# Mutations in a minibinder against barstar

The target is a barstar from Sharpea, a member of the protein family known for inhibiting the ribonuclease barnase. The binder is a helical miniprotein of 84 residues.

Target sequence: MMNTYYLDLTSCKEKQDLYKLFEALPAEVHPDNLDALYDMLTSITQETKLIINNYEGYQACYPEYFNVFIELCKDAQNNNNLLDIHFLQ

Starting binder sequence: MSEKEKIIKKQEKLAKKAIKVFEKNLPSKEEAKKEVYEAVEKATKEFVKKIKGGGDRDEAIFQHDRVIHRLANKYGVDVKEIFQ

A model of the two together, with the target as the first chain:
């Protein structure tokens, strides 16, 4: 069964607001840093699709952090075949 | 000791531990020494440079840890031996 989550960055004003969006995902521990986020994503055991959208403002405010976040998502997909992450404007 | 020095020492200790774990588990010491030492040393130097240059701590730690994770995946080494 595929679970689809829409992670809308419109309201993310601070760097850390990104992690509030991931509270919607079922996890024993919700992340507040990049390492913890990677661990959560690679530990997902059900087919999960993430749609990350409306990120233009966040990306403009935190371009280097967002680039690392993109690489994190790419790496997590490579290490968890149940995970499918799409970046949509 | 400053917070930057504490973070640097923590990641340098992690790098040394990772190398020891890889040396124990790699198929050849010559291949292990070349690839693992070069990759971990390069990543640690980049980490120290970023921290000393005022870079984001979370980004720097993640990027350094990522190198160790990629090596562990390549050689089938359990990262729990490294990250305790």
């Amino acid at each position: 069964m595929m679970n689809t989550y829409y992670l809308d960055l419109t309201s993310c004003k601070e760097k850390q607001d990104l992690y509030k969006l991931f509270e919607a995902l079922p996890a024993e521990v919700h992340p507040d840093n990049l390492d913890a986020l990677y661990d959560m994503l690679t530990s997902i055991t059900q087919e999960t699709k993430l749609i990350i959208n409306n990120y233009e403002g966040y990306q403009a405010c935190y371009p280097e952090y967002f680039n690392v976040f993109i690489e994190l998502c790419k790496d997590a997909q490579n290490n968890n075949n149940l995970l499918d992450i799409h970046f949509l404007q | 000791m400053s917070e930057k020095e504490k973070i640097i020492k923590k990641q340098e200790k992690l790098a040394k531990k990772a190398i020891k774990v890889f040396e124990k588990n790699l198929p050849s010491k010559e291949e292990a020494k070349k690839e693992v030492y070069e990759a971990v040393e390069k990543a640690t130097k980049e980490f120290v440079k970023k921290i000393k240059g005022g870079g984001d701590r979370d980004e720097a730690i993640f990027q350094h840890d990522r190198v160790i994770h990629r090596l562990a995946n390549k050689y089938g080494v359990d990262v729990k031996e490294i990250f305790q």

The site is mostly helical. It combines the target's nonpolar and aromatic Leu34, Tyr38, Tyr65, Val68 and Leu72 with the acidic Asp35, Glu64, Glu71 and Asp75, along with Lys15, Asn33 and Asn79. The binder meets it mainly through helix 3.

All structures and effects described here come from computational prediction, with nothing measured. Each mutant is built from and compared with the incumbent, the best design up to that point. Mutated residues always belong to the binder.

## Asp56Asn, Asp58Arg, Ile61Val and Gln63Ala

Together, Asp56Asn, Asp58Arg, Ile61Val and Gln63Ala cause a large predicted loss, and the mutant cannot be placed reliably on the target. In the starting design, loop residue Asp56 forms a salt bridge with target Lys15. On helix 3, Asp58 hydrogen bonds to the target's Leu34 backbone and Tyr65, Ile61 grazes Asp35, and Gln63 rests against Val68. Removing both carboxylates is a plausible cause, but the four effects cannot be separated.

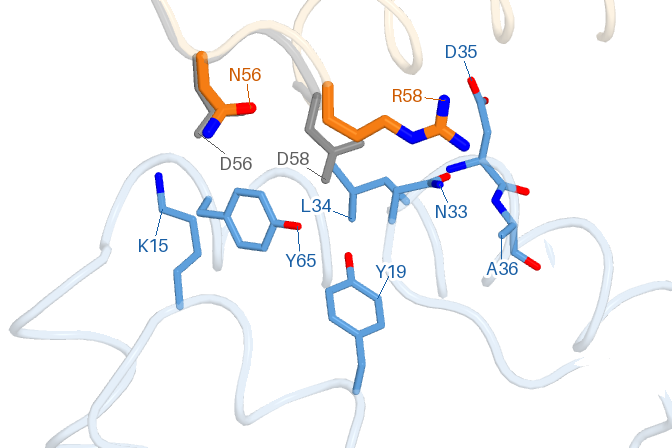
Asp58Arg and Asp56Asn overlaid on the incumbent's pose near target Lys15, Leu34 and Tyr65, with old side chains gray, new ones orange and target residues blue. Throughout, dashed lines are the polar contacts of just the one model drawn; only those that persist from model to model count as bonds in the text.

## Ile61His

Ile61His leaves predicted binding essentially unchanged, and the starting design remains the incumbent. Histidine, like isoleucine, only brushes target Asp35, which suggests that this position contributes little. Nearby, binder Arg66 trades its salt bridge with target Glu71 for contact with Tyr38.

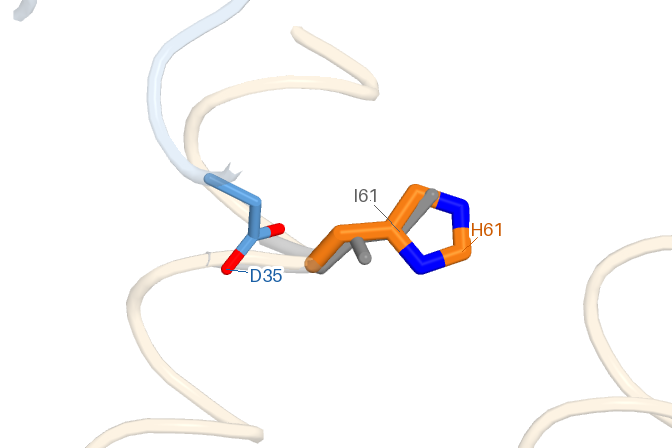
Ile61His beside target Asp35.

## Glu59Ile

With Glu59Ile, predicted binding is much stronger, and the mutant becomes the incumbent. The glutamate on helix 3 lay against target Glu64, Tyr65 and Val68 and hydrogen bonded to the Tyr65 backbone, but it held its negative charge close to that of Glu64. Isoleucine packs against the same residues without the charge. Relief of repulsion and a better nonpolar fit probably outweigh both the lost hydrogen bond and the salt bridges that binder Arg66 gives up with target Glu71 and Asp75.

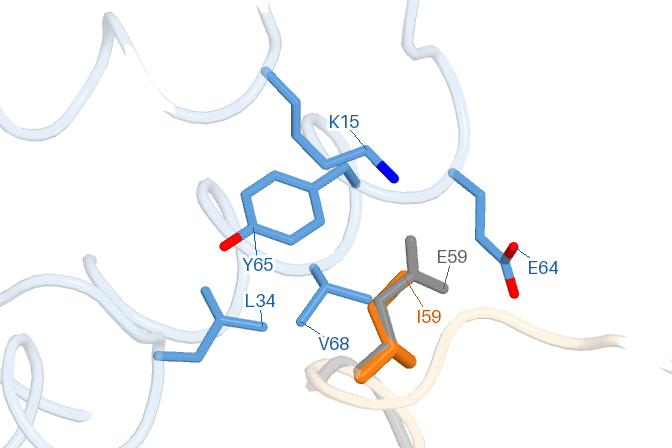
Glu59Ile among target Glu64, Tyr65 and Val68.

## Ile59Thr, Ile61Leu, Phe62Arg and Arg70Val

The combination of Ile59Thr, Ile61Leu, Phe62Arg and Arg70Val is predicted to be very harmful, and it yields no dependable model of the complex. In the incumbent, Phe62 of helix 3 sits among target Leu34, Asp35, Tyr38, Val68 and Leu72. Arginine would put a charge into this largely hydrophobic patch, while threonine offers less nonpolar surface at position 59. These are likelier causes than the changes at Ile61 and Arg70, which make little contact here.

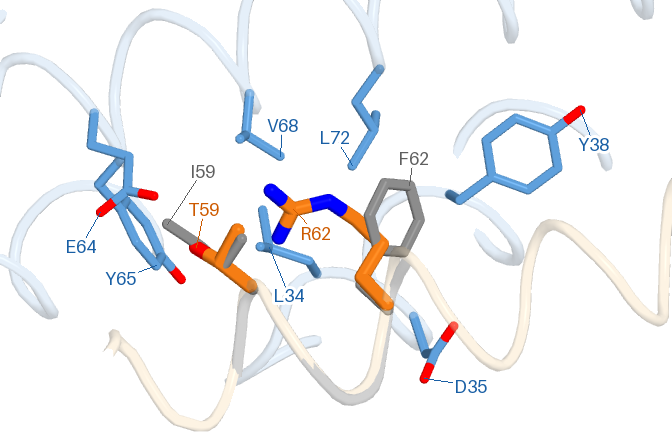
Phe62Arg and Ile59Thr superposed on the incumbent's pose, with target Leu34, Tyr38, Tyr65, Val68 and Leu72.

## Asp65Lys

Asp65Lys is predicted to be harmless but no real help, so it is not kept. On helix 3, it replaces a like-charge approach to target Asp35 with a salt bridge. Binder Asn73 also gains a hydrogen bond to target Asn79, while Phe62 loses contact with Asp35. The apparently better charge pairing may be worth little because water competes for it.

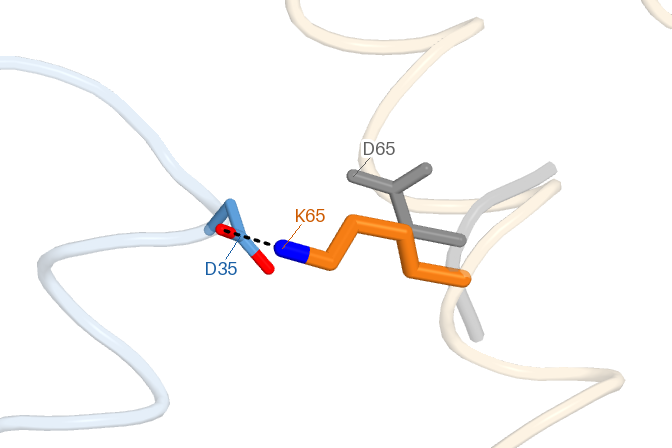
Asp65Lys next to target Asp35.

## Asp58Lys and Arg70Lys

Predicted binding is sharply reduced by Asp58Lys with Arg70Lys, and the binder's position becomes uncertain. Arg70 has no stable contact in the incumbent and its replacement is conservative, so suspicion falls on position 58. Lysine cannot accept hydrogen bonds from the target's Leu34 backbone and Tyr65 as aspartate can.

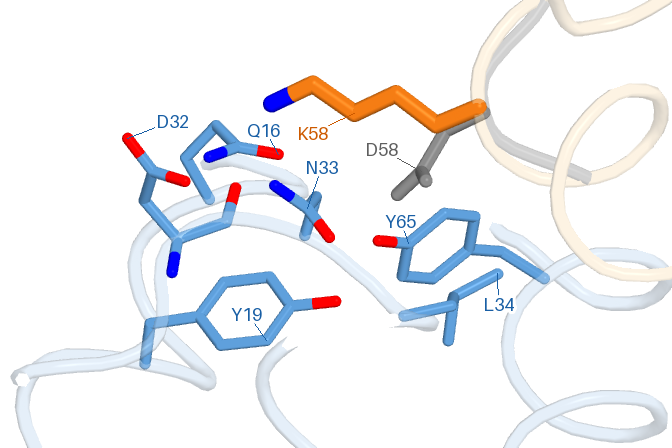
Asp58Lys laid onto the incumbent's pose, near target Asn33, Leu34 and Tyr65.

## Lys50Tyr and Asp56Glu

Lys50Tyr and Asp56Glu give a predicted loss, and the incumbent stands. On helix 2, the salt bridge from Lys50 to target Glu64 becomes a hydrogen bond and packing contact from tyrosine. Glu56 preserves the loop's salt bridge to target Lys15 and its contact with Tyr65. The missing charge pair at position 50 may be responsible, although the longer acid could also contribute.

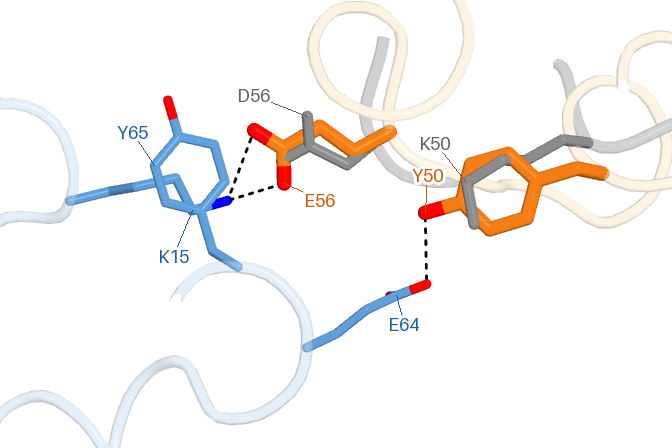
Asp56Glu and Lys50Tyr with target Lys15, Glu64 and Tyr65.

## Asp58Gly and Phe62Leu

For Asp58Gly with Phe62Leu, predicted binding is far weaker and no clear binding mode emerges. Glycine removes the side chain that hydrogen bonds to target Leu34 and Tyr65, and it tends to destabilize helices. Leucine remains hydrophobic but would cover less of the surface between target Tyr38, Val68 and Leu72. Either change could account for the result.

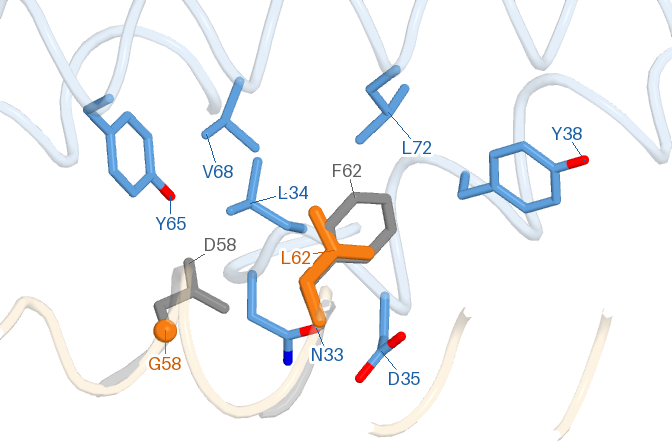
Phe62Leu and Asp58Gly overlaid on the incumbent's pose, facing target Leu34, Tyr38, Tyr65, Val68 and Leu72.

## Asp58Phe

Asp58Phe alone produces a large predicted loss, with no trustworthy placement of the binder. This mutant isolates position 58. Although target Leu34 and Tyr65 might seem good neighbors for an aromatic ring, phenylalanine is bulky and cannot make the aspartate's hydrogen bonds. The spot appears to need a compact hydrogen-bond acceptor.

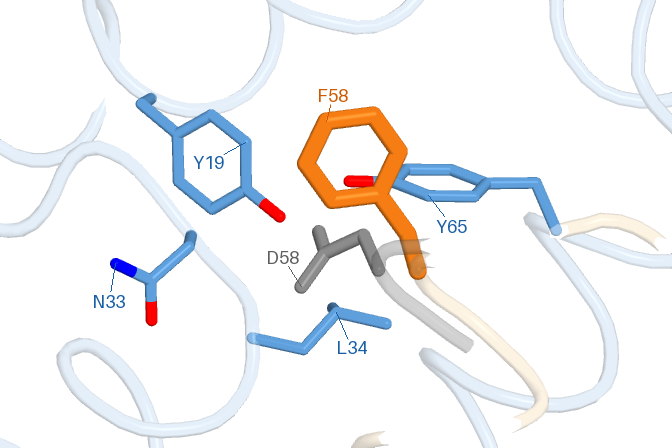
Asp58Phe with target Tyr19, Asn33, Leu34 and Tyr65.

## Asp56Met and Arg66Phe

Asp56Met and Arg66Phe are jointly predicted to be very harmful, leaving the geometry of the complex unresolved. Methionine cannot keep the salt bridge with target Lys15. Phenylalanine cannot replace the hydrogen bond from Arg66 to target Tyr38, and it removes a positive charge from an acidic neighborhood. Both polar positions become hydrophobic at once, so their shares of the loss are unknown.

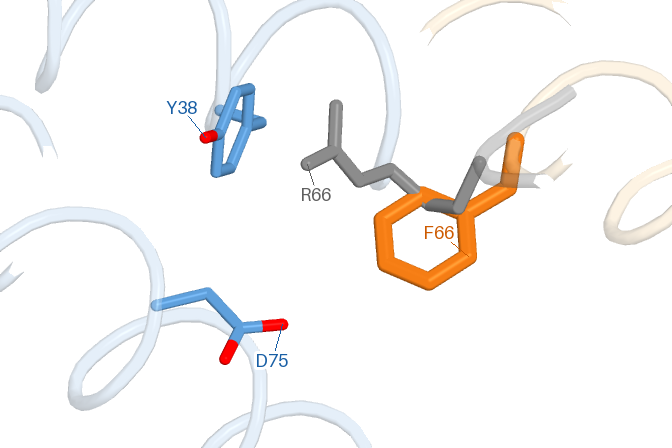
Arg66Phe superposed on the incumbent's pose, near target Tyr38 and Asp75.

## Ile59Leu

Predicted binding is much weaker with Ile59Leu. Leucine touches the same target residues, Glu64, Tyr65 and Val68, and the only contact lost is between binder Asp65 and target Asp35. The contacts do not explain so large an effect. Isoleucine's branching close to the backbone may fit better, and hydrophobicity alone is evidently insufficient.

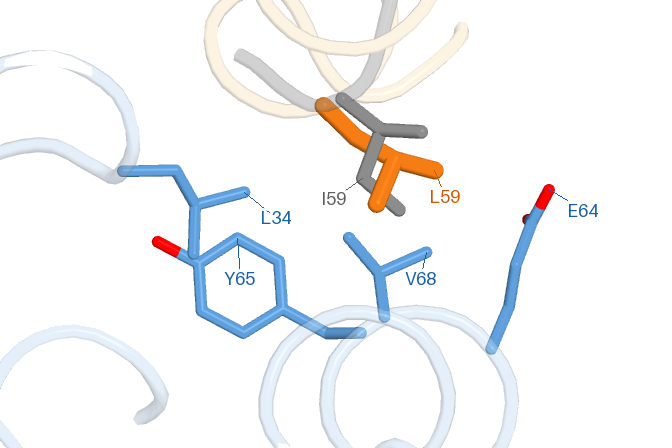
Ile59Leu against target Leu34, Glu64, Tyr65 and Val68.

## Lys52Tyr and His69Arg

Lys52Tyr with His69Arg brings a predicted gain, and both mutations pass into the new incumbent. Position 52, on helix 2, has no lasting target contact before or after. His69 on helix 3 also had none, but arginine reaches target Asp35 to form a salt bridge and lies against Tyr38. Binder Arg66 shifts from Tyr38 to a salt bridge with Glu71, and Asp58 now lies near the like charge of Asp35. Arg69 is the likelier source of the gain, though it is not tested alone.

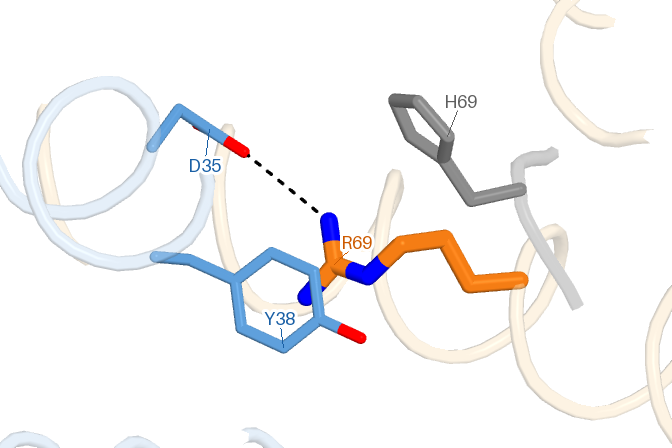
His69Arg with target Asp35 and Tyr38.

## Asn73Lys

Asn73Lys makes no appreciable difference to predicted binding and is not carried forward. At this edge of the interface on helix 3, a hydrogen bond to target Asn79 gives way to one with the backbone of Asn78. The two polar contacts seem interchangeable.

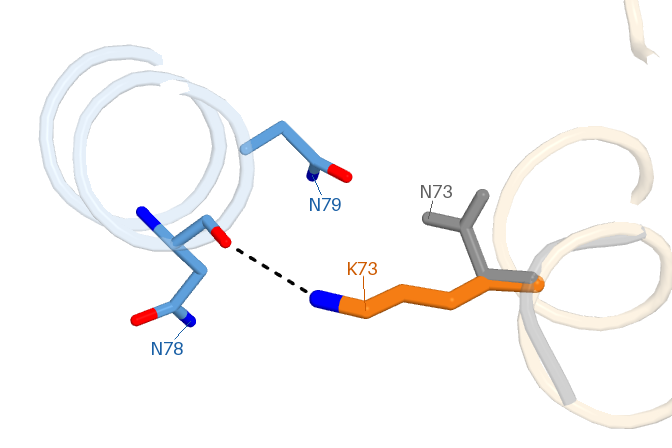
Asn73Lys beside target Asn78 and Asn79.

## Arg66Asn

Arg66Asn is predicted to be harmful. In this incumbent, Arg66 forms salt bridges with both target Glu71 and Asp75, whereas the shorter, neutral asparagine makes only a hydrogen bond to Asp75. Binder Asp58 is no longer close to target Asp35, but that does not compensate. Reach and positive charge both appear useful beside this acidic pair.

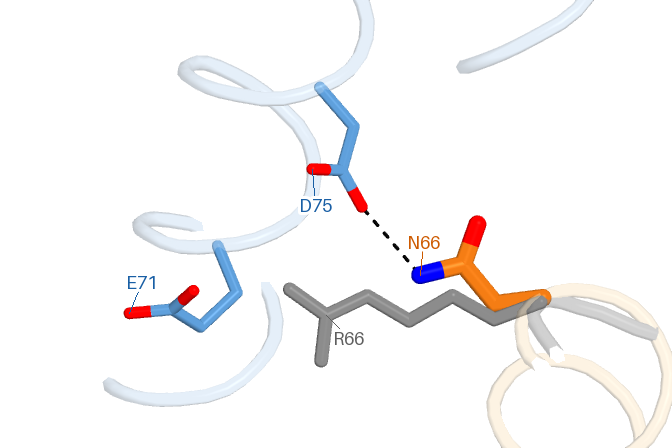
Arg66Asn facing target Glu71 and Asp75.

## Asp58Ala and Phe62Asn

A large predicted loss follows Asp58Ala and Phe62Asn, and the mutant has no well-defined pose. Alanine cannot hydrogen bond to target Leu34 or Tyr65, and asparagine puts a small polar group where the phenyl ring covered Leu34, Val68 and Leu72. The pair probably strips out both the polar and the hydrophobic anchor.

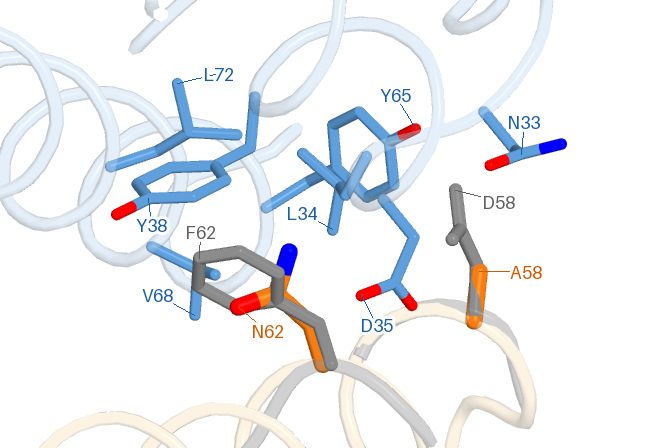
Asp58Ala and Phe62Asn laid onto the incumbent's pose, with target Leu34, Tyr38, Tyr65, Val68 and Leu72.

## Lys29Ser, Lys45Glu, Ile61Thr and Asp65Asn

Predicted binding is improved by Lys29Ser, Lys45Glu, Ile61Thr and Asp65Asn, and the incumbent now carries all four. Positions 29, in a loop, and 45, on helix 2, make no consistent target contact, and Thr61 only grazes target Asp35, as isoleucine did. Asn65 turns a like-charge approach to Asp35 into a hydrogen bond, while binder Asp56 loses its contact with target Tyr65. Asn65 is the most visible candidate, but Asp65Lys also removed the repulsion without a predicted gain, so the credit remains uncertain.

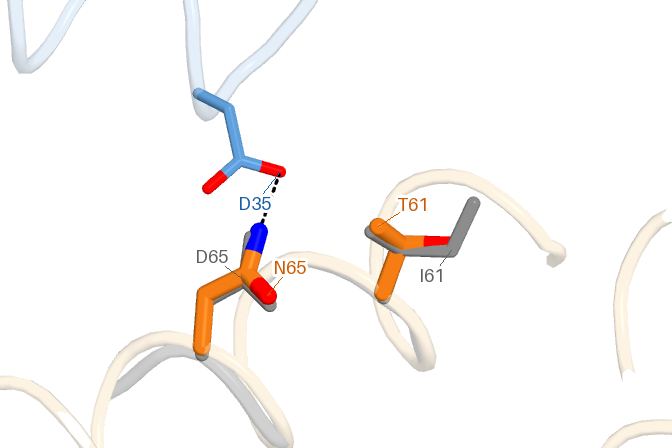
Asp65Asn and Ile61Thr near target Asp35.

## Lys50Tyr and Arg66Asn

When Lys50Tyr and Arg66Asn are combined, predicted binding is weaker and neither is retained. Tyrosine again replaces the salt bridge to target Glu64 with a hydrogen bond and packing. Arg66 only skims target Glu71 and Asp75 in this incumbent, and Asn66 hydrogen bonds to Asp75 while binder Arg70 pairs with Glu71. Despite these new contacts, removing two positive charges opposite an acidic surface may be costly, in line with the earlier mutants at these positions.

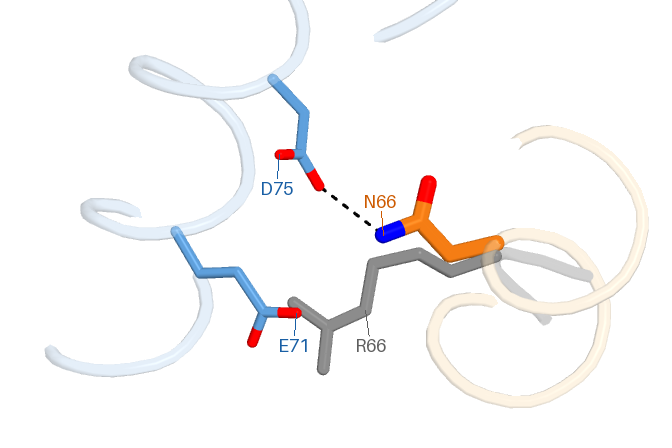
Arg66Asn with target Glu71 and Asp75.

## Phe62Pro

Phe62Pro greatly reduces predicted binding. Proline still touches target Leu34 and Val68 but no longer reaches Asp35, Tyr38 or Leu72. Binder Asp58 also loses its contacts with target Asn33 and Leu34, including the backbone hydrogen bond, and pairs with Lys15 instead. The loss probably reflects both the missing ring and proline's distortion of helix 3.

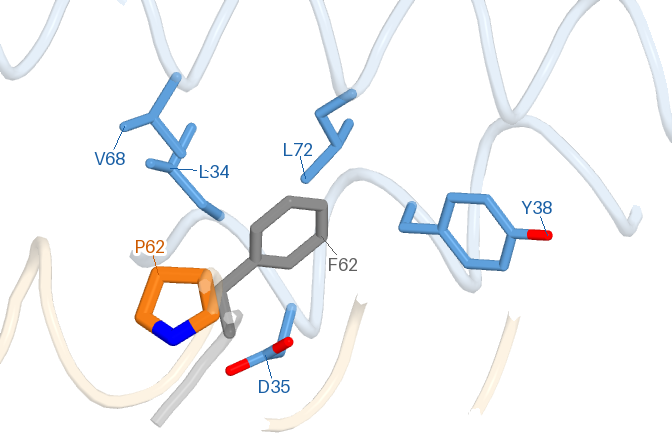
Phe62Pro among target Leu34, Asp35, Tyr38, Val68 and Leu72.

## Asp58Tyr and Phe62Lys

With Asp58Tyr and Phe62Lys, the predicted loss is large and the binder has no reliable placement. Tyrosine is probably too long to reproduce the aspartate's hydrogen bonds to target Leu34 and Tyr65, and lysine would bring a charge to the hydrophobic patch around Val68 and Leu72. The result agrees with every other mutant at these two positions.

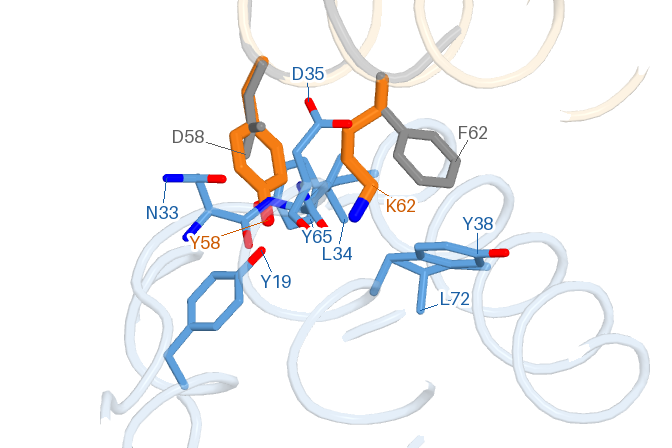
Asp58Tyr and Phe62Lys overlaid on the incumbent's pose, near target Leu34, Tyr38, Tyr65 and Leu72.

## The final design and the target's preferences

The best design carries Lys29Ser, Lys45Glu, Lys52Tyr, Glu59Ile, Ile61Thr, Asp65Asn and His69Arg. Its predicted binding is much stronger than that of the starting design, and its interface is modelled with confidence.

Final binder sequence: MSEKEKIIKKQEKLAKKAIKVFEKNLPSSEEAKKEVYEAVEKATEEFVKKIYGGGDRDIATFQHNRVIRRLANKYGVDVKEIFQ

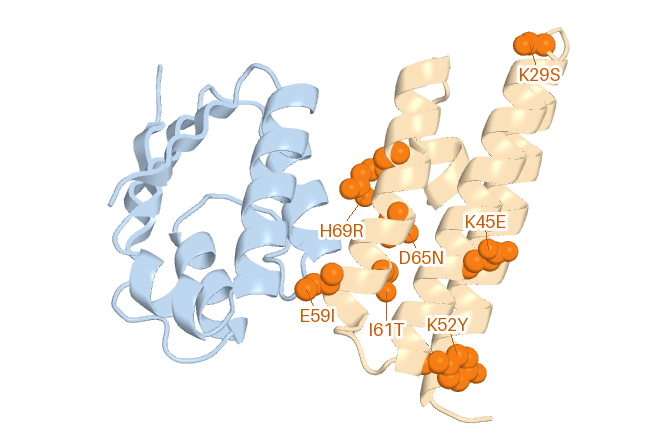
The final complex, with the target pale blue, the binder pale orange and side chains that differ from the start as orange spheres.

The predictions favor a core of three binder residues on helix 3. Asp58 supplies a compact hydrogen-bond acceptor for the target's Leu34 backbone and Tyr65. Ile59 gives an uncharged, branched surface against target Glu64, Tyr65 and Val68. Phe62 spreads an aromatic ring across target Leu34, Tyr38, Val68 and Leu72.

Around this core, the predictions favor polar partners for the target's charges: binder Lys50 for Glu64, Asp56 for Lys15, and Asn65 and Arg69 for Asp35, although these rest on mutants with several changes. Arginine is preferred to asparagine at position 66, near target Glu71 and Asp75, even though it is Arg70 that bridges to Asp75 in the final model. Binder positions 61 and 73 tolerate some variation.

The changes to avoid are replacing Asp58 or Phe62, putting glutamate or leucine at position 59, and removing the positive charges that face the target's acids. An added salt bridge or a conservative substitution does not by itself ensure a better prediction.